User: The target is a DUF2190 domain-containing protein from Pseudomonadota: MRNHGLVKTFFAAAAFEGYRIVKFGADDDTVALATAPADKSLGVVDMLGASAAGVSCDIVLTGIAEVEYGGPVTRNDDLTADAQGRAVVAASGNRIIGKAMATGVLGDIGSVLLDRGVAA

The starting nanobody, numbered sequentially, is: QVQLQESGGGLVQAGGSLRLSCAASAAVSSLDAYGWYRQAPGKERAAAAAAYSDGYTRAADSVKGRFTISRDNAKNTVYLQMNSLKPEDTAVYYCAALRWSPPRRLYWGQGTQVTVSS

This is the structural model for those sequences.
């Protein structure tokens, strides 16, 4: 079920698939794919993603978002971004996008409660 | 676990309309999200329109105002109404869906060709 809270339209800095973690781009109204656990992740793009730089895309900023998993995830894990903007289990010191709401494996469209922070 | 089959593609003149259908093997009311993707020659597959179980819909900027996604629960079918077609809309169109229950993966149809002539 969709449990999005705040959803805001941004412009994409480049093409990226749906259900990926994003960070701010160069301007207040742009987002780029998050590609590393150190990235200050902002939210998750909806199913539509972005087909090219400059197109509009909707980013889920609060609530529960659908996100593609980049590896095995257990419910309640702290999640961070991998090199493709997929959600993976955070190591200590990583930035987190939120908490896993569902157990899953690589390639699943998983679920994250958006709650930005740093993993302990 | 969900089978999707597209139909309704074909050749159409610019300015024309087509309606694509996607028959689903599971009840369309059991889908968390569904959408239409397209792949033009030499390009990567990109999402054109998506819909969620609560009736929220999204369309890519390039098709906004021209394409409308809908469903018919009684027929277990998802539709894409394509109006004011342009040659740039020429692509293979794929239906995709995400179920509520595990495994939560995008399921894909086989694709249907749409060709828009000038």
């Amino acid at each position: 079920m969709r449990n999005h809270g705040l959803v805001k339209t941004f412009f994409a800095a480049a093409a990226f698939e749906g259900y990926r973690i994003v960070k701010f781009g160069a301007d207040d109204d742009t987002v780029a794919l998050a590609t590393a656990p150190a990235d200050k992740s902002l939210g998750v793009v909806d199913m539509l993603g972005a087909s090219a730089a400059g197109v509009s895309c909707d980013i889920v900023l609060t609530g529960i978002a659908e996100v593609e998993y980049g590896g095995p995830v257990t419910r309640n894990d702290d999640l961070t971004a991998d090199a493709q903007g997929r959600a993976v289990v955070a190591a200590s010191g990583n930035r987190i996008i939120g908490k896993a709401m569902a157990t899953g494996v690589l390639g699943d469209i998983g679920s994250v409660l958006l709650d930005r922070g740093v993993a302990a | 676990q969900v089978q999707l089959q597209e139909s309704g593609g074909g050749l159409v003149q610019a300015g024309g309309s087509l309606r694509l259908s996607c028959a689903a093997s599971a009840a369309v009311s059991s889908l968390d999200a569904y959408g239409w993707y397209r792949q033009a020659p030499g390009k990567e597959r990109a999402a054109a329109a998506a819909a969620y179980s609560d009736g929220y819909t999204r369309a890519a900027d390039s098709v906004k105002g021209r394409f409308t996604i809908s469903r018919d629960n009684a027929k277990n079918t998802v539709y894409l109404q394509m109006n004011s077609l342009k040659p740039e809309d020429t692509a293979v169109y794929y239906c995709a869906a995400l179920r509520w229950s595990p495994p939560r993966r995008l399921y894909w149809g086989q694709g249907t060709q749409v060709t828009v002539s000038s």

All structures and binding outcomes here are computed, not measured.

In the binder's CDR3, R104 hydrogen-bonds to the backbone of target I109. What is the net effect on binding of R104->D?

Model: A large predicted loss. No reliable complex emerges, perhaps because aspartate is repelled by the acidic target residues nearby.

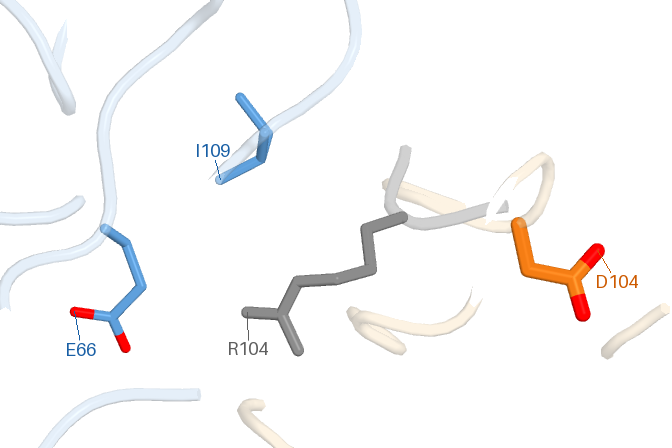
R104->D near target E66 and I109, with the old side chain gray, the new one orange and target residues blue. Here and below, any dashes link polar atoms that lie close in one sampled model; the description keeps to bonds found in a majority of the models.

User: Binder S53, in CDR2, grazes target M1. What's the binding outcome of S53->L?

Model: A predicted improvement, making this the current lead. L53 has no stable contact, so the benefit may be indirect: binder Y52 switches its hydrogen bond from the target's M47 backbone to E66.

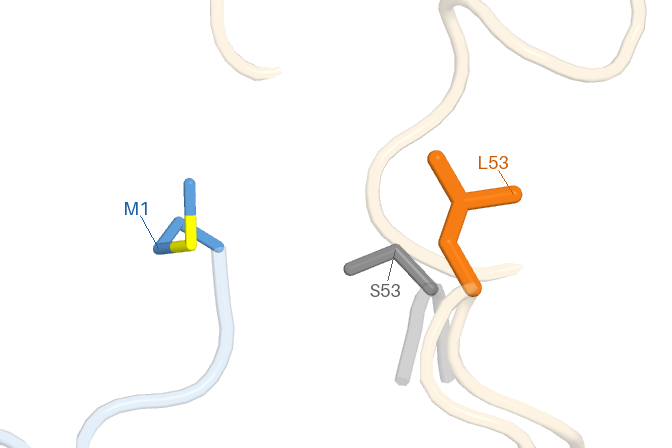
S53->L near target M1.

User: Binder Y56, in CDR2, rests against target R2 and hydrogen-bonds to D58. Is Y56->D neutral for binding?

Model: No, it's predicted to be very detrimental. The aspartate only brushes target R2, probably too short to replace the ring and poorly suited to neighboring D58.

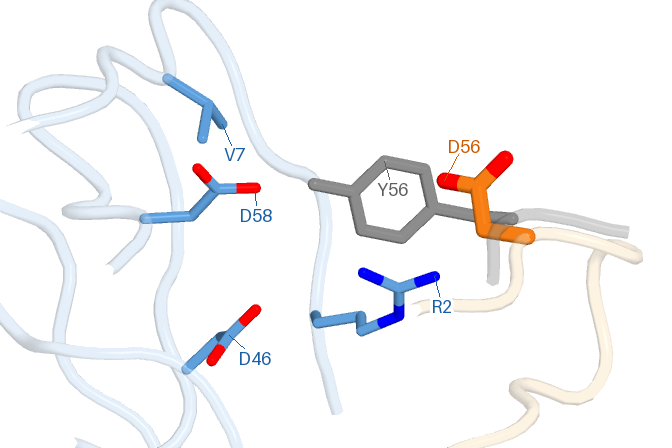
Y56->D near target R2, D46 and D58.

User: What is the net effect of pairing Y56->Q with W100->Y, which replaces a CDR3 tryptophan touching target S111?

Model: A large predicted loss. Neither new residue keeps a steady contact, and either could be responsible.

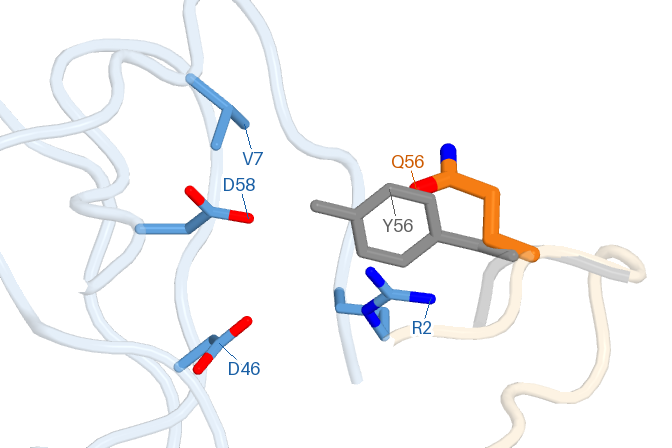
Y56->Q near target R2, D46 and D58.

User: Binder R105, in CDR3, forms a salt bridge with target D108 and hydrogen-bonds to the L106 and G107 backbones. What's the outcome of Y56->S with R105->K?

Model: A sharp reduction in predicted binding. No convincing complex forms, possibly because two anchors weaken together.

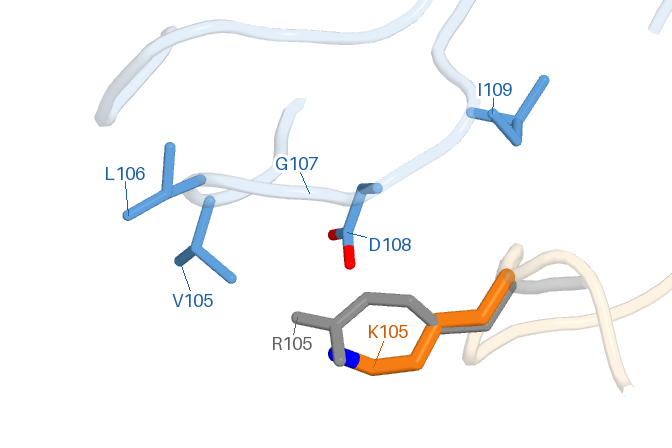
R105->K near target L106, G107 and D108.

User: Is Y56->K, replacing that same ring beside target R2 and D58, neutral?

Model: No, it's predicted to be detrimental. Lysine forms a salt bridge with target D58, which may explain why it costs less than aspartate, but the packing against R2 is gone.

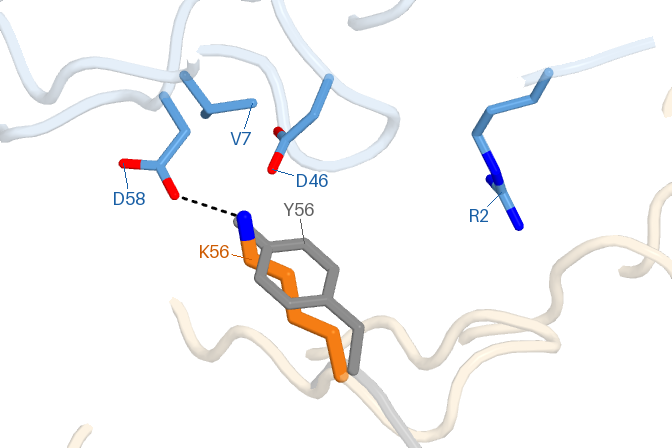
Y56->K near target R2, D46 and D58.

User: What is the net effect of R105->Y, at the position paired with target D108?

Model: A large predicted loss, with no dependable binding mode. The likely cause is that tyrosine cannot supply the salt bridge.

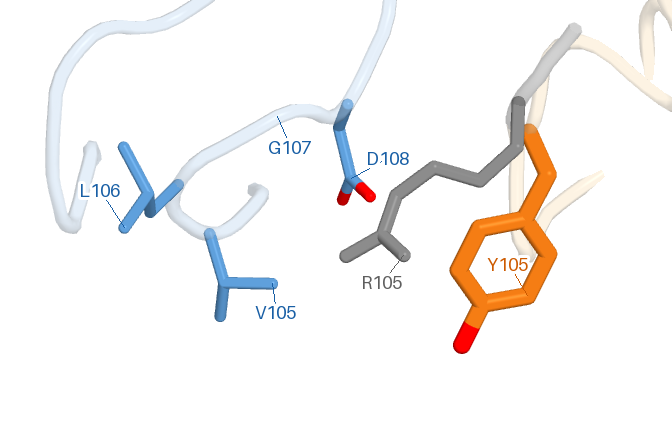
R105->Y near target L106, G107 and D108.

User: In CDR3, L98 lies against target I109, while R99 has no lasting contact. What's the outcome of L98->H with R99->L?

Model: A predicted improvement, and both substitutions join the current lead. H98 still touches target I109 and adds packing and a hydrogen bond with Y19. That plausibly explains the gain, though this step doesn't separate the two changes.

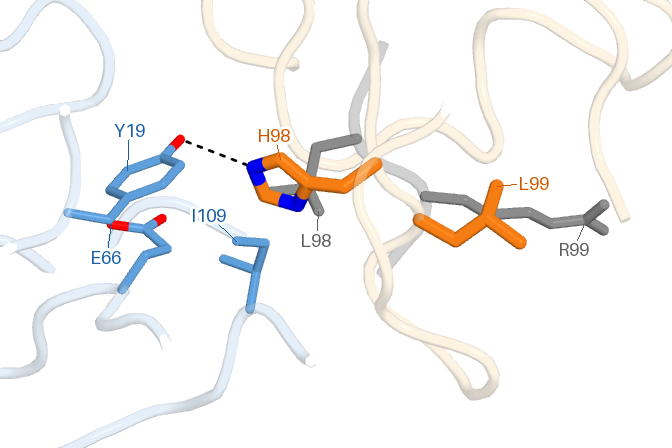
L98->H and R99->L near target Y19, E66 and I109.

User: In CDR2, D54 forms a salt bridge with target R2. Binder R58 pairs with target D46 and D58 and touches L48. Is D54->E with R58->F neutral?

Model: No, it's predicted to be very detrimental. E54 keeps its salt bridge, but F58 retains only the contact with target L48, so the lost charge pairs are the likelier cause.

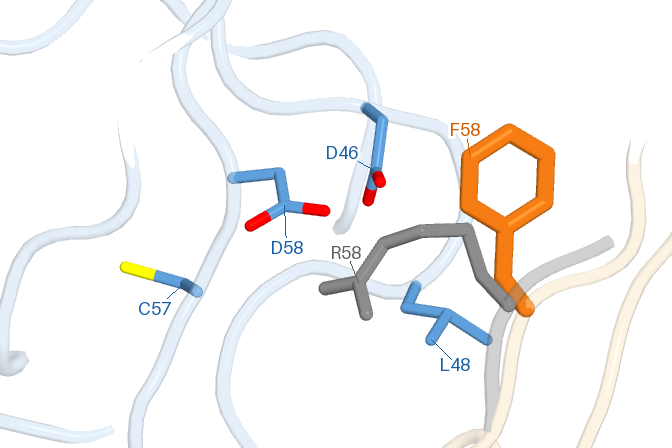
R58->F near target D46, L48 and D58.

User: Binder Y52 touches target R2 and H4 and hydrogen-bonds to the M47 backbone. Binder R104 contacts target D108 and I109. What is the net effect of Y52->Q with R104->E?

Model: A large predicted loss, leaving no trustworthy complex. An acid at 104 may again be unwelcome, though losing the ring could also matter.

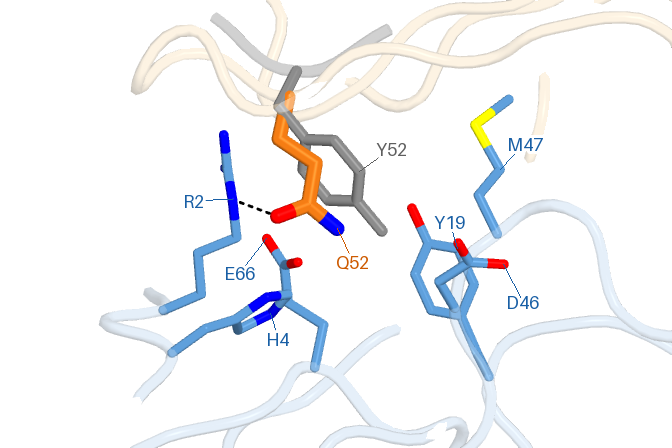
Y52->Q near target R2, H4 and M47.

User: A50, in CDR2, touches target M47. The binder's L106, in CDR3, skims target M47 and I109. What's the outcome of A50->V with L106->V?

Model: A predicted improvement, and the current lead takes both. V50 reaches target M47 and L48, while V106 settles against I109. Binder A33, Y52 and H98 also close around M47 as Y37 lets go. Snugger hydrophobic packing is the likely reason, with neither substitution isolated.

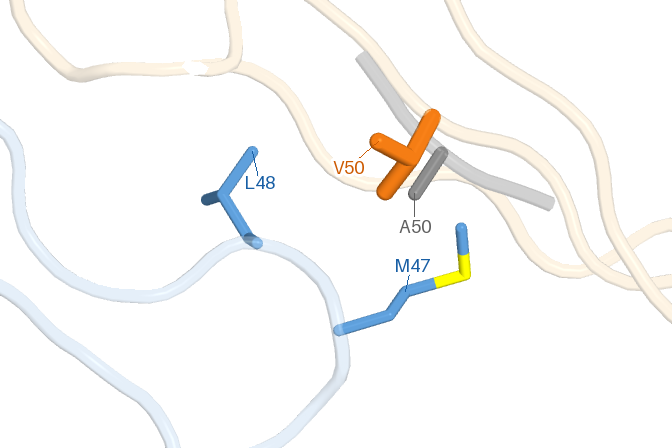
A50->V near target M47 and L48.

User: Binder V50 and Y52 now both touch target M47. Is V50->K with Y52->W neutral?

Model: No, it's predicted to be very detrimental. No credible complex appears. Burying a charge or crowding the patch with a larger ring could each explain it.

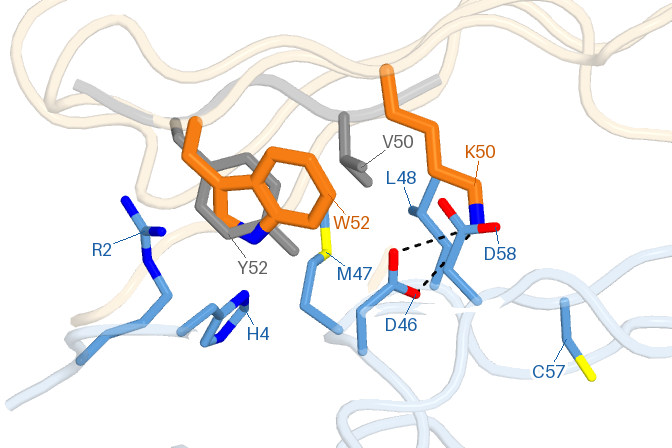
V50->K and Y52->W near target R2, H4, M47 and L48.

User: Binder L99 only grazes target I109. What is the net effect of L99->F?

Model: Essentially none is predicted, so the current lead keeps L99. Phenylalanine makes the same glancing contact, suggesting a peripheral position.

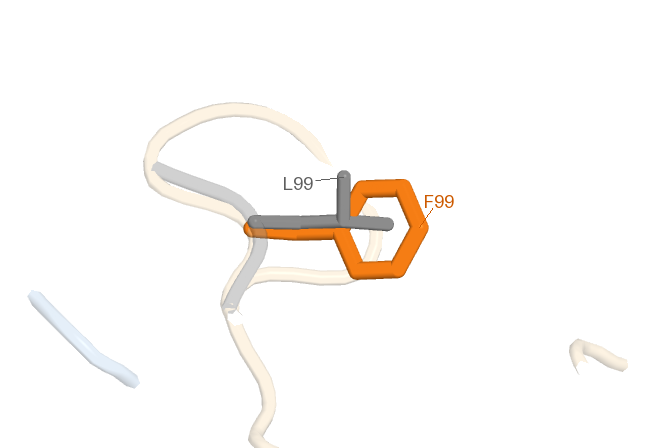
L99->F, with no target residue close enough to draw.

User: A33, in CDR1, sits against target M47. What's the outcome of A33->D?

Model: A sharp reduction in predicted binding. Aspartate gains a hydrogen bond to target Y19 but lies near E66, and binder W100 loses its contacts with target R2, Y19 and I109. Repulsion and that disruption probably outweigh the new bond.

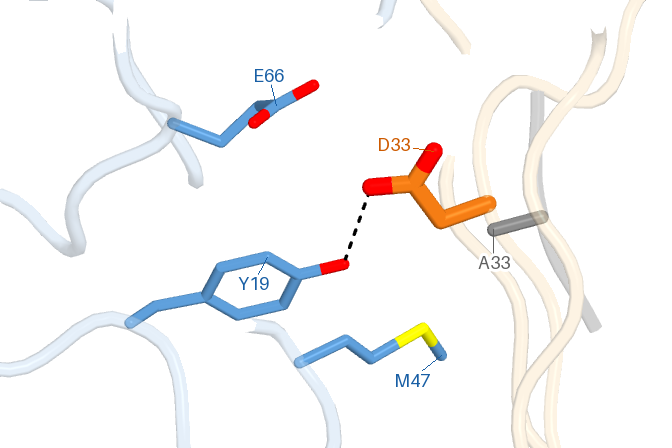
A33->D near target Y19, M47 and E66.

User: Binder P103 lightly touches target D108, the partner of binder R105. Is P103->I with R105->K neutral?

Model: No, it's predicted to be detrimental. I103 makes no stable contact. K105 keeps the salt bridge but loses target L106 and G107, suggesting that arginine offers more than charge, though removing proline may also unsettle the loop.

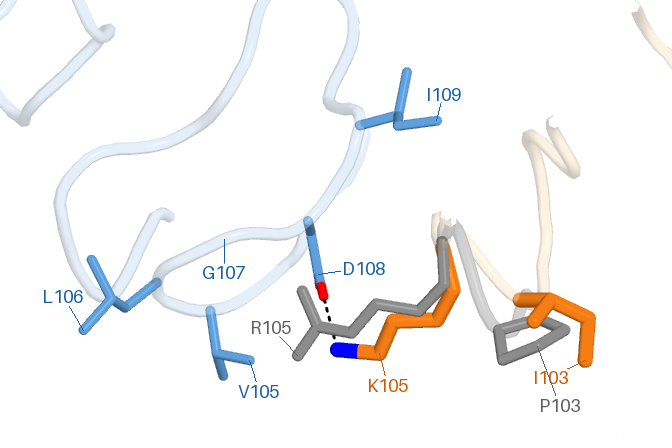
P103->I and R105->K near target L106, G107 and D108.

User: Binder V50 covers target M47 and L48, and Y52 meets target R2, H4 and M47. What is the net effect of V50->T with Y52->V?

Model: A large predicted loss, without a reliable complex. Added polarity, the missing ring or both may undo the packing around target M47.

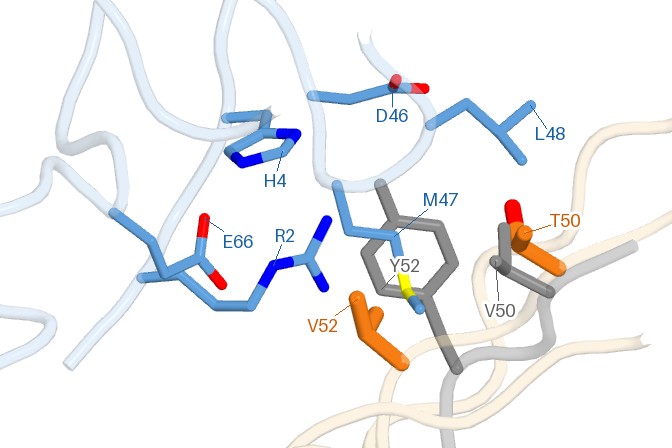
V50->T and Y52->V near target R2, H4, M47 and L48.

User: Binder H98 hydrogen-bonds to target Y19 and touches M47. What's the outcome of H98->Y?

Model: A sharp reduction in predicted binding. Tyrosine contacts target E66 and I109 instead, and binder W100 also loses its hydrogen bond to Y19. The larger ring probably cannot fit where histidine sits.

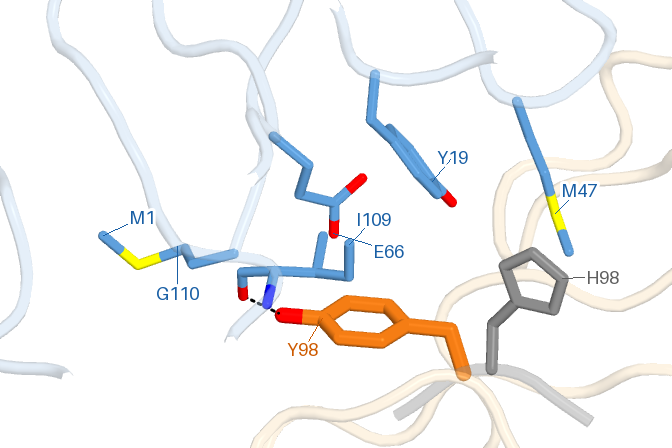
H98->Y near target Y19, M47, E66 and I109.

User: Which design is best overall?

Model: The one carrying A50->V, S53->L, L98->H, R99->L and L106->V. It has a confidently modelled interface and is predicted to bind far better than the start: QVQLQESGGGLVQAGGSLRLSCAASAAVSSLDAYGWYRQAPGKERAAAAVAYLDGYTRAADSVKGRFTISRDNAKNTVYLQMNSLKPEDTAVYYCAAHLWSPPRRVYWGQGTQVTVSS

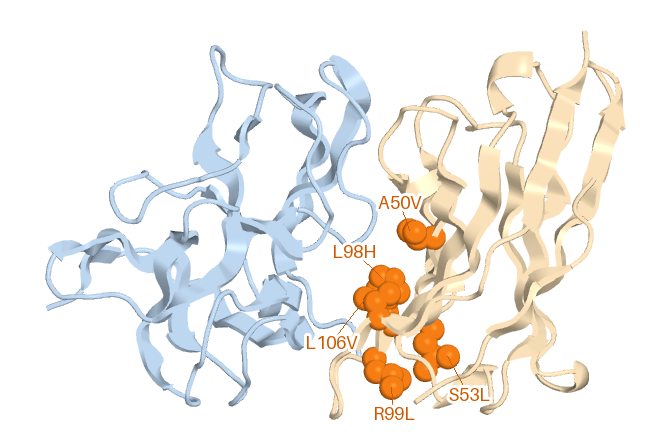
The final complex, with the target pale blue, the binder pale orange and the changed side chains as orange spheres.

User: What does this target want from a binder?

Model: The predictions favor compact nonpolar side chains against the target's hydrophobic residues: binder A33 and V50 at the M47 and L48 patch, and V106 against target I109. Binder H98 and W100 supply rings that hydrogen-bond to target Y19, while binder Y52 and Y56 lay aromatic rings against target R2.

Around these, they favor complementary charges: binder D54 with target R2, binder R58 with target D46 and D58, and binder R105 with target D108. Binder R104 hydrogen-bonds to the target's I109 backbone, and framework D61 to target S56.

They disfavor acids at binder positions 33, 56 and 104, lysine at 56, and tyrosine at 98 or 105. Steps with paired substitutions also suggest, less firmly, avoiding polar residues at 50 and keeping Y52, R58 and W100.